Changing a minibinder against a TY-Chap domain protein

Our target was a TY-Chap central domain-containing protein from Propionibacterium sp. The site lay across its beta strands and neighboring loops, where aromatic and aliphatic side chains sat among charged ones.

The target sequence, possibly one domain of the protein: MTEPQLNQDVVNKVQDMLLAIAQGVTLVQKGVFSVRNGSARAFVEVRTRDTFSWVRIAIPLLRGVPASPELADFVAHDDSYIFGHLYLDKWDDGTAVFFVHSLLADYLDEAELGHALGGMMGVADDLDDELKARFGGERFHEDD

The starting minibinder, 64 residues long: LEREFETILFKVMVYVVFGHLDEAKYYLEKLEKFLKENNYKEPGFDFEEFKETVQRMIEEYENQ

The predicted pose of the binder on its target:
């Protein structure tokens, strides 16, 4: 078979790194982990192509945001993050907003994953509050 | 079909992880319907195993 397959060695490596640097690590689907840090949740997905693997980090921020040119323009010009960028997706209940980043996995170590994942999760709660105040919608996490 | 599969699957995972149980149940049923209606086969994906995982997570939230 020549179809792409998950590189299980890379999946195992990423799982070990996540368990070393984070709490609340759950296997949600083959090659997909959920990581909890306070109220923030990140999805960490291992993907594989012919000669390499990478990690996709996705942090859900808002759902049900009214579509607007102002939101699209903000996201298109927002270059304020060391790791990650905003991403808009059409969901049935309106626009969903994610904070996303990709890392080459073949030589990834705990330090690089920790800085990227930790940095992104560290700003996520402020980011979802700011975006909700400006553009509406609901946060994915519920504390109240 | 592959993109639609990935979108529905991701919604299930997001909603259940955040404890949005009604939405998680809705999209899990939508995923099942999508797979059956389109006779869609995703390599390496076992829907019944995934369903059991999601249902277990739903039960954990409901018992809090």
């Amino acid at each position: 078979m020549t179809e792409p397959q998950l590189n299980q060695d890379v999946v195992n490596k990423v799982q070990d790194m996540l368990l070393a640097i984070a709490q609340g690590v759950t296997l949600v689907q083959k090659g997909v982990f959920s990581v909890r840090n306070g109220s923030a949740r990140a999805f960490v997905e291992v993907r594989t192509r012919d000669t390499f693997s990478w990690v996709r980090i996705a942090i859900p921020l808002l759902r049900g945001v009214p579509a607007s040119p102002e939101l699209a323009d903000f996201v298109a010009h927002d270059d304020s993050y060391i790791f990650g960028h905003l991403y808009l997706d059409k969901w049935d209940d309106g626009t969903a907003v994610f904070f996303v980043h990709s890392l080459l996995a073949d030589y990834l170590d705990e330090a690089e994953l920790g800085h990227a994942l930790g940095g992104m999760m560290g700003v996520a709660d402020d980011l979802d509050d700011e975006l909700k105040a400006r553009f509406g919608g609901e946060r994915f996490h519920e504390d109240d | 079909l592959e993109r639609e599969f990935e979108t529905i699957l991701f919604k299930v995972m997001v909603y259940v992880v955040f404890g949005h149980l009604d939405e998680a149940k809705y999209y899990l049923e939508k995923l099942e319907k999508f797979l059956k209606e389109n006779n869609y086969k995703e390599p390496g994906f076992d829907f019944e195993e995934f369903k059991e995982t999601v249902q277990r997570m739903i039960e954990e939230y409901e018992n809090q």

Every structure and outcome here was computed, and none was measured in an experiment.

At the start, the binder's first helix lay against the strands. Its Phe10, Met13, Val14, Val17 and Phe18 covered a surface that included target Val28, Phe43, Pro60, Trp91 and Phe140, while the second helix made polar contacts with target Arg63 and Asp92. A script chose the changes, and each trial was made from and compared with the best design so far, which I will call the working design.

Trial 1. With F18Y/E23S/Y61R, predicted affinity fell. Tyr18 in the first helix kept the phenylalanine's contacts and also reached target Phe43. In the second helix, however, Ser23 gave up the salt bridge to target Arg63, and in the third, Arg61 brought a positive charge near target Arg41. Either electrostatic cost could explain the result.

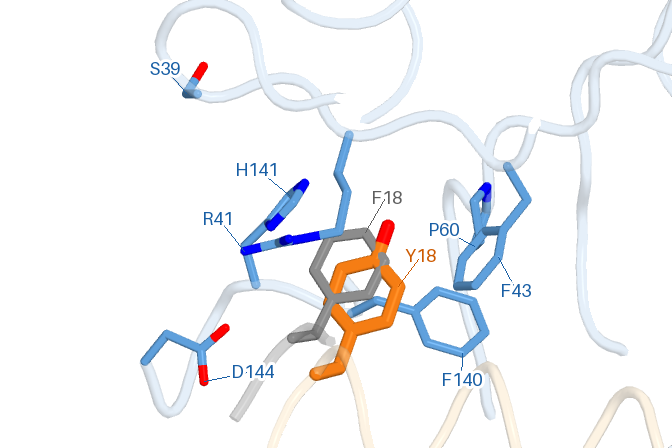
F18Y is shown with the old side chain in gray, the new one in orange, and target residues including Arg41, Phe43 and Phe140 in blue. Throughout, dashed lines are the polar contacts of just the one model drawn; the discussion ignores those that don't recur across predictions.

Trial 2. Y15K/F18V/F45V was computed to be unfavorable. Binder Tyr15 had rested against target Arg63 and Trp91, and lysine kept the tryptophan contact while placing like charges together. Of the target residues around Phe18, the smaller valine held only Phe140, and Val45 in the binder's loop hardly reached target Gln29. Repulsion and lost packing may both have contributed.

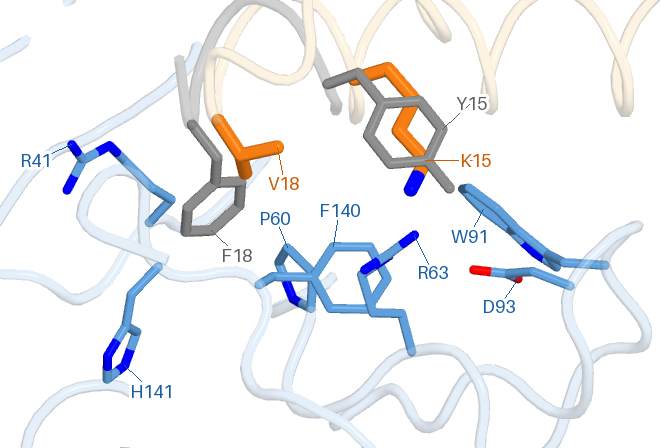
F18V and Y15K are shown with target Arg41, Arg63, Trp91 and Phe140.

Trial 3. Predicted affinity fell with F50Y alone. This third-helix phenylalanine had only brushed target Val28 and Gln29, and tyrosine settled more closely on Gln29. Elsewhere, binder Lys11 lost its salt bridge to target Asp92. The local contacts offered no clear reason for the decline.

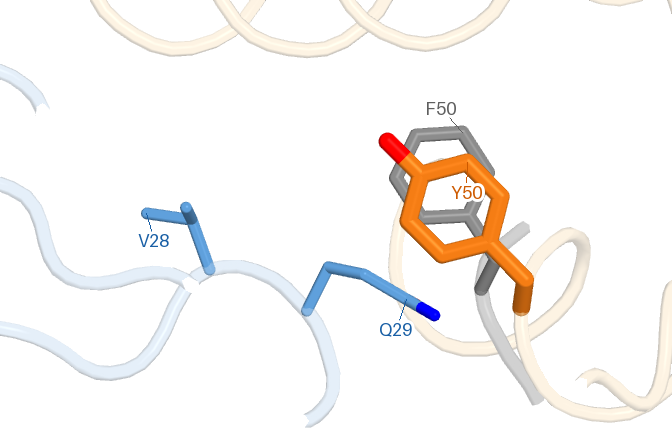
F50Y is shown beside target Val28 and Gln29.

Trial 4. Y15L left predicted affinity about the same, and it was not kept. Leucine held on to target Trp91 but not Arg63, suggesting that a nonpolar side chain could serve here without a ring. The bridge from binder Lys11 to target Asp92 vanished again, so its loss was a doubtful explanation for the previous trial.

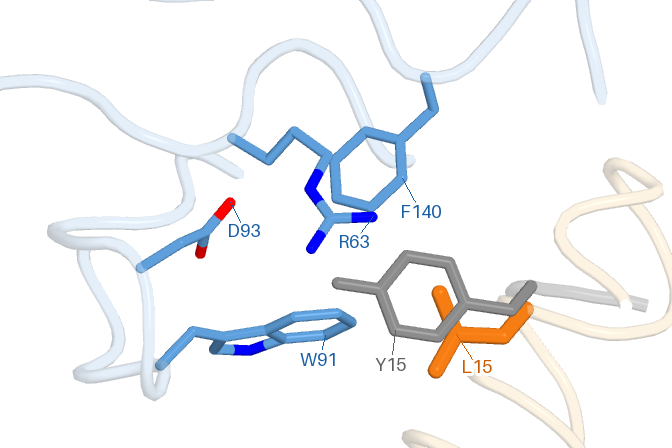
Y15L is shown with target Arg63, Trp91, Asp93 and Phe140.

Trial 5. The combination V14T/Y15F/F50Y was computed to be unfavorable. Binder Thr14 and Phe15 kept their predecessors' partners, but threonine put a hydroxyl among target Phe43, Pro60, Trp91 and Phe140, where shedding water may have been costly. Since F50Y had been unfavorable alone, we cannot single out the threonine.

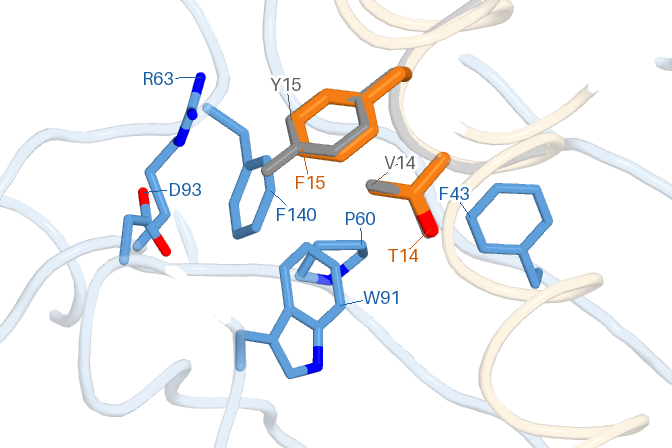
V14T and Y15F are shown with target Phe43, Pro60, Arg63 and Trp91.

Trial 6. When F50L was tried, predicted affinity fell. Leucine grazed target Gln29 and lost the ring's faint contact with Val28, too little to explain much. With tyrosine also unfavorable here, phenylalanine may have mattered to the binder's own packing.

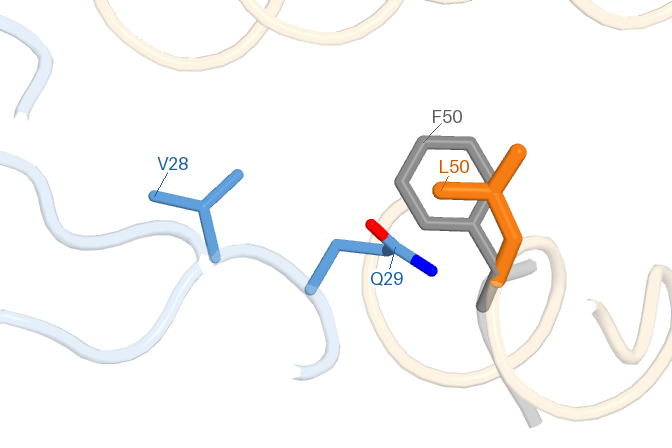
F50L is shown beside target Val28 and Gln29.

Trial 7. With E2R/T7K/E42D, predicted affinity rose, and this became the working design. Neither the first-helix positions 2 and 7 nor loop position 42 had made a steady target contact, and the only new encounter among them put Arg2 near the like charge of target Arg49. Binder Thr53 did gain packing against target Val28, but the contacts left the gain largely unexplained.

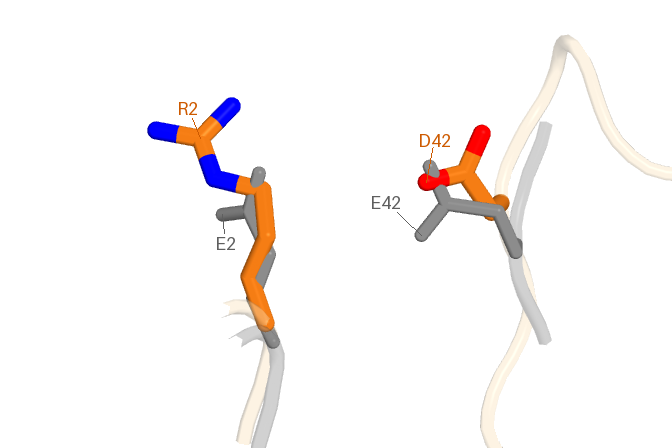
E2R and E42D are shown, with no target residue near enough to draw.

Trial 8. K7L/M13K/V14S was computed to be strongly unfavorable. Binder Met13 had lain against target Val28 and Val32; lysine hydrogen-bonded to target Gln29 but carried a charge onto Val28 and Phe43. Ser14 only skimmed the hydrophobic pocket that valine had filled, and Leu7 scarcely met target Asp89. The likeliest cost was a more polar, less well-packed helix face.

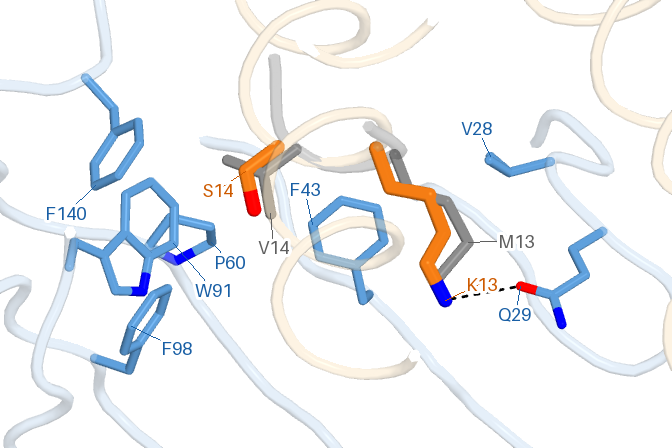
M13K and V14S are shown with target Val28, Gln29, Phe43 and Trp91.

Trial 9. Predicted affinity fell sharply with V17N. Valine in the first helix had fitted against target Ser34, Arg41 and Phe43. Asparagine still touched Phe43 and made hydrogen bonds to Ser34 and, through its backbone, Arg41. Those bonds apparently could not repay the cost of burying an amide in place of a branched hydrocarbon.

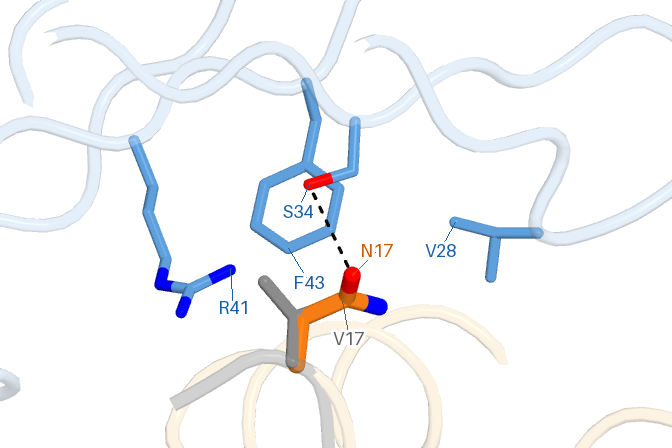
V17N is shown among target Val28, Ser34, Arg41 and Phe43.

Trial 10. K7S/V14A/F18P brought a large fall in predicted affinity. Binder position 7 still had no steady partner. Ala14 hardly reached its pocket, while Pro18 lost the ring's contacts with target Arg41 and Pro60. Both probably left space unfilled, and proline may also have disturbed the helix.

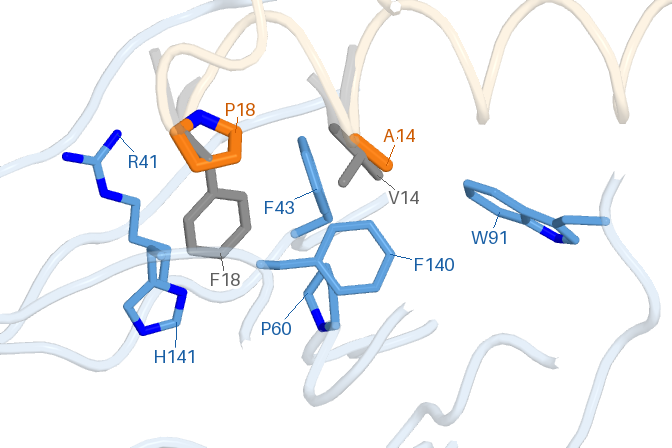
F18P and V14A are shown with target Arg41, Phe43, Pro60 and Phe140.

Trial 11. K11E/E23L/M57Y was computed to be highly unfavorable. Binder Glu11 stayed against target Trp91 but set a negative charge beside Asp92, and Leu23 could not form the salt bridge with target Arg63. These charge effects plausibly outweighed a new hydrogen bond from third-helix Tyr57 to target Thr26.

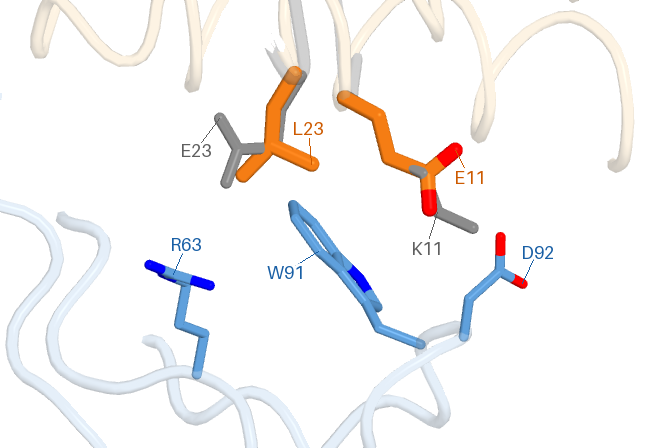
K11E and E23L are shown with target Arg63, Trp91 and Asp92.

Trial 12. With M13I/E23I/D46E, predicted affinity fell steeply. Binder Ile13 kept target Val28 and traded Val32 for Phe43, while loop position 46 remained without a steady contact. Ile23 lost the bridge to target Arg63. Every replacement of Glu23 had now accompanied a decline, which suggested that the bridge mattered, although it was never tested alone.

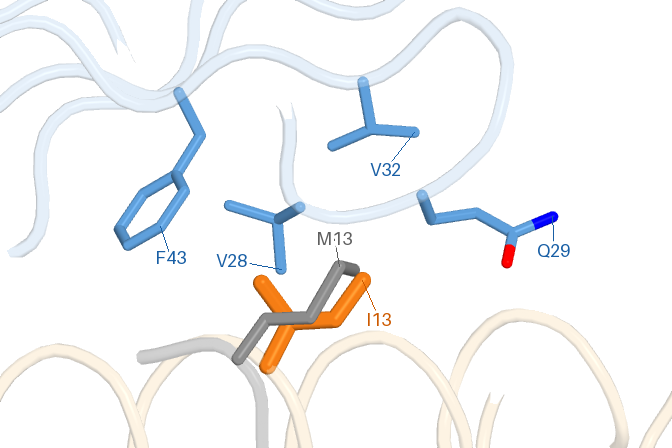
M13I is shown with target Val28, Gln29, Val32 and Phe43.

Trial 13. V17N/K30R/F45H was computed to be strongly unfavorable. Binder Arg30 preserved the second helix's salt bridge to target Asp92, whereas His45 loosened the loop's contact with target Gln29. Asn17 again put an amide against target Phe43, a change that had been enough for a large decline by itself.

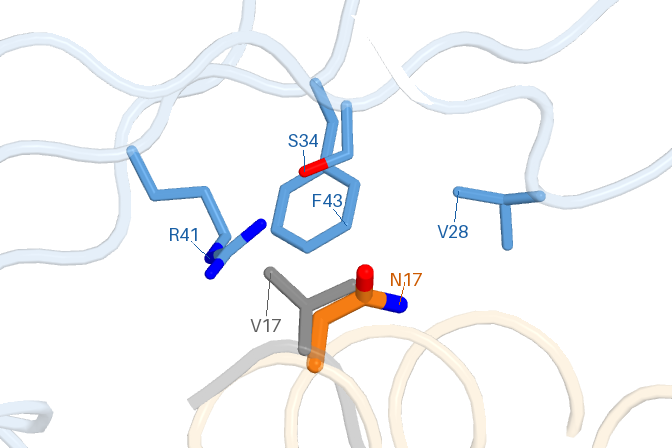
V17N is shown with target Val28, Ser34, Arg41 and Phe43.

Trial 14. G44D was computed to be favorable and was carried forward. The loop glycine had only brushed target Gln29 and Lys30. Aspartate nestled against target Gln5, Leu6 and Lys30, hydrogen-bonding to the backbone of Gln5 and Leu6 and forming a salt bridge with the lysine, while its own backbone bonded to Gln29. Binder Glu49 lost its bridge to that lysine, but the new carboxylate seemed to more than compensate by anchoring the loop.

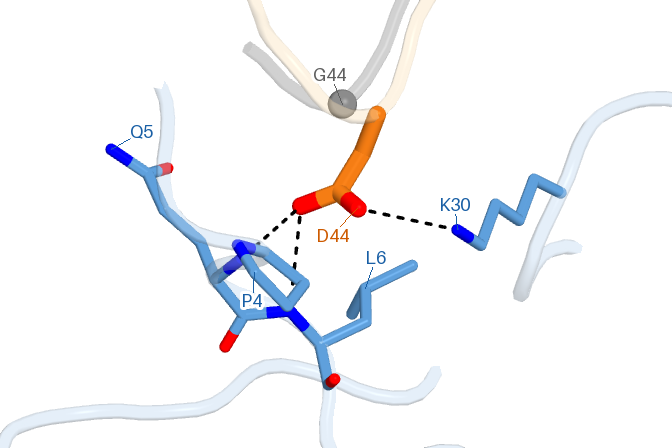
G44D is shown beside target Pro4, Gln5, Leu6 and Lys30.

Trial 15. With V17A, predicted affinity fell a long way. Alanine still touched target Arg41 and Phe43, but lost valine's packing against Val28 and Ser34 and its backbone hydrogen bond to Arg41. Together with the asparagine result, this implied that the position needed both bulk and nonpolar character.

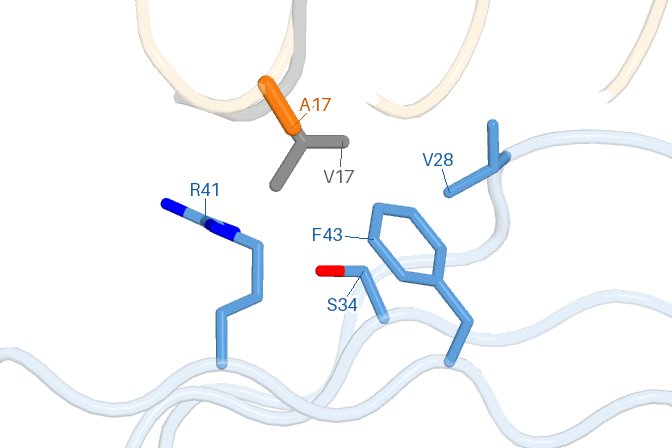
V17A is shown among target Val28, Ser34, Arg41 and Phe43.

Trial 16. M13Y/V17P/F50R was computed to be very unfavorable. Binder Tyr13 kept methionine's partners, adding target Phe43 and a hydrogen bond to Glu45, and Arg50 exchanged packing against target Gln29 for a bond to the Val28 backbone. Pro17 lost the same contacts as alanine had and could also have strained the helix, making it the leading suspect.

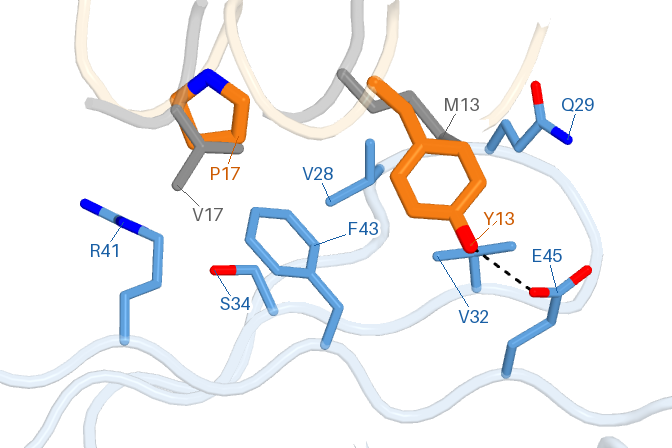
M13Y and V17P are shown with target Val28, Ser34, Phe43 and Glu45.

Trial 17. Predicted affinity rose with E6R/K11Q/Y61W, and all three changes joined the working design. In the first helix, Glu6 had lacked a steady partner, whereas arginine formed a salt bridge with target Glu45 despite nearby Arg47. Gln11 stayed against target Trp91, and Trp61 gave up tyrosine's hydrogen bond to target Arg41. Binder Lys7 also gained a bond to the target Lys90 backbone, and binder Lys30 regained its bridge to Asp92. The Arg6 bridge was a plausible contributor, but no change was isolated.

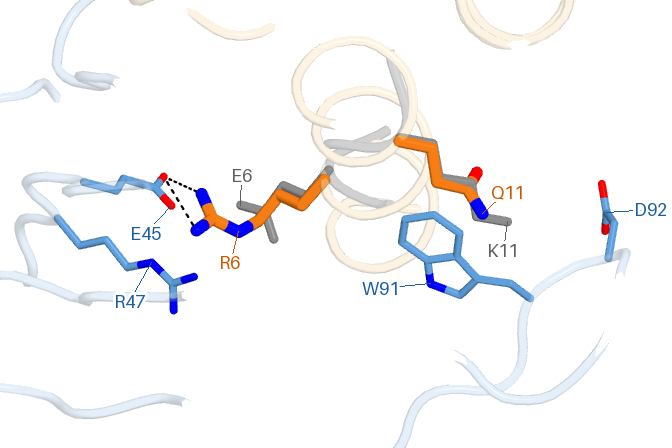
K11Q and E6R are shown with target Glu45, Arg47, Trp91 and Asp92.

Trial 18. With V17A/Y26R/F45P, predicted affinity fell sharply. Binder Ala17 again lost target Ser34, second-helix Arg26 lost tyrosine's faint contact with target Asp92, and Pro45 stayed against target Gln29. Elsewhere, binder Arg2 parted from target Glu3, and binder Phe10 from Trp91. Judging from its earlier trial, V17A could have accounted for much of this.

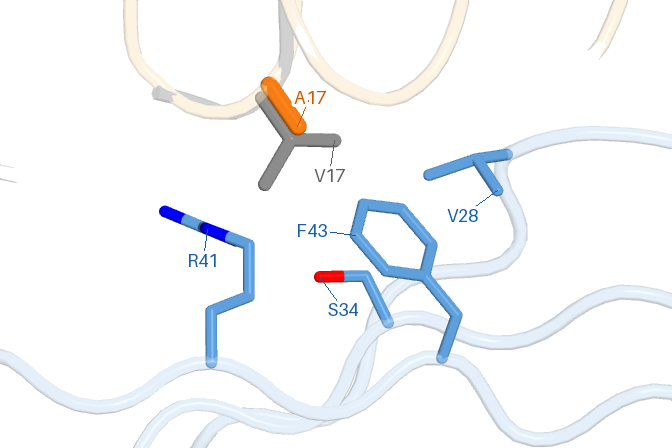
V17A is shown with target Val28, Ser34, Arg41 and Phe43.

The best design overall was therefore the one from trial 17, carrying E2R/E6R/T7K/K11Q/E42D/G44D/Y61W. Its predicted affinity was far above that of the start, and its interface was modelled with confidence.

Its sequence: LRREFRKILFQVMVYVVFGHLDEAKYYLEKLEKFLKENNYKDPDFDFEEFKETVQRMIEEWENQ

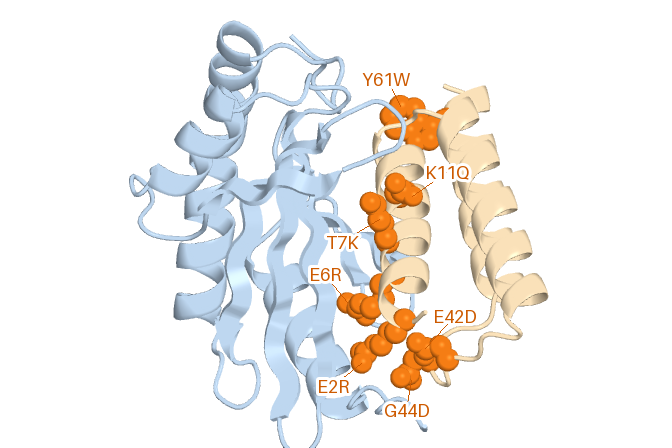
The whole final complex is shown with the target in pale blue, the binder in pale orange, and side chains that differ from the start as orange spheres.

So what did this target want from a binder? The predictions favored a hydrophobic helix face, with binder Phe10 and Phe18 on either side of Met13, Val14 and Val17, covering the surface around target Phe43, Pro60, Trp91 and Phe140. The clearest evidence was for valine at position 17, while support for the others came from contacts and combined changes. Position 15 accepted leucine as well as tyrosine, and position 50 preferred phenylalanine to either.

Around that face, the predictions favored complementary charges. The best supported was binder Asp44, set between target Lys30 and the backbone of Gln5 and Leu6. Less directly, they favored an acid at binder position 23 facing target Arg63, and basic side chains at positions 6 and 30 facing target Glu45 and Asp92. They weighed against designs that shrank the central hydrophobic residues, put polar side chains or proline among them, or gave up the salt bridge to target Arg63, even when new hydrogen bonds appeared in exchange.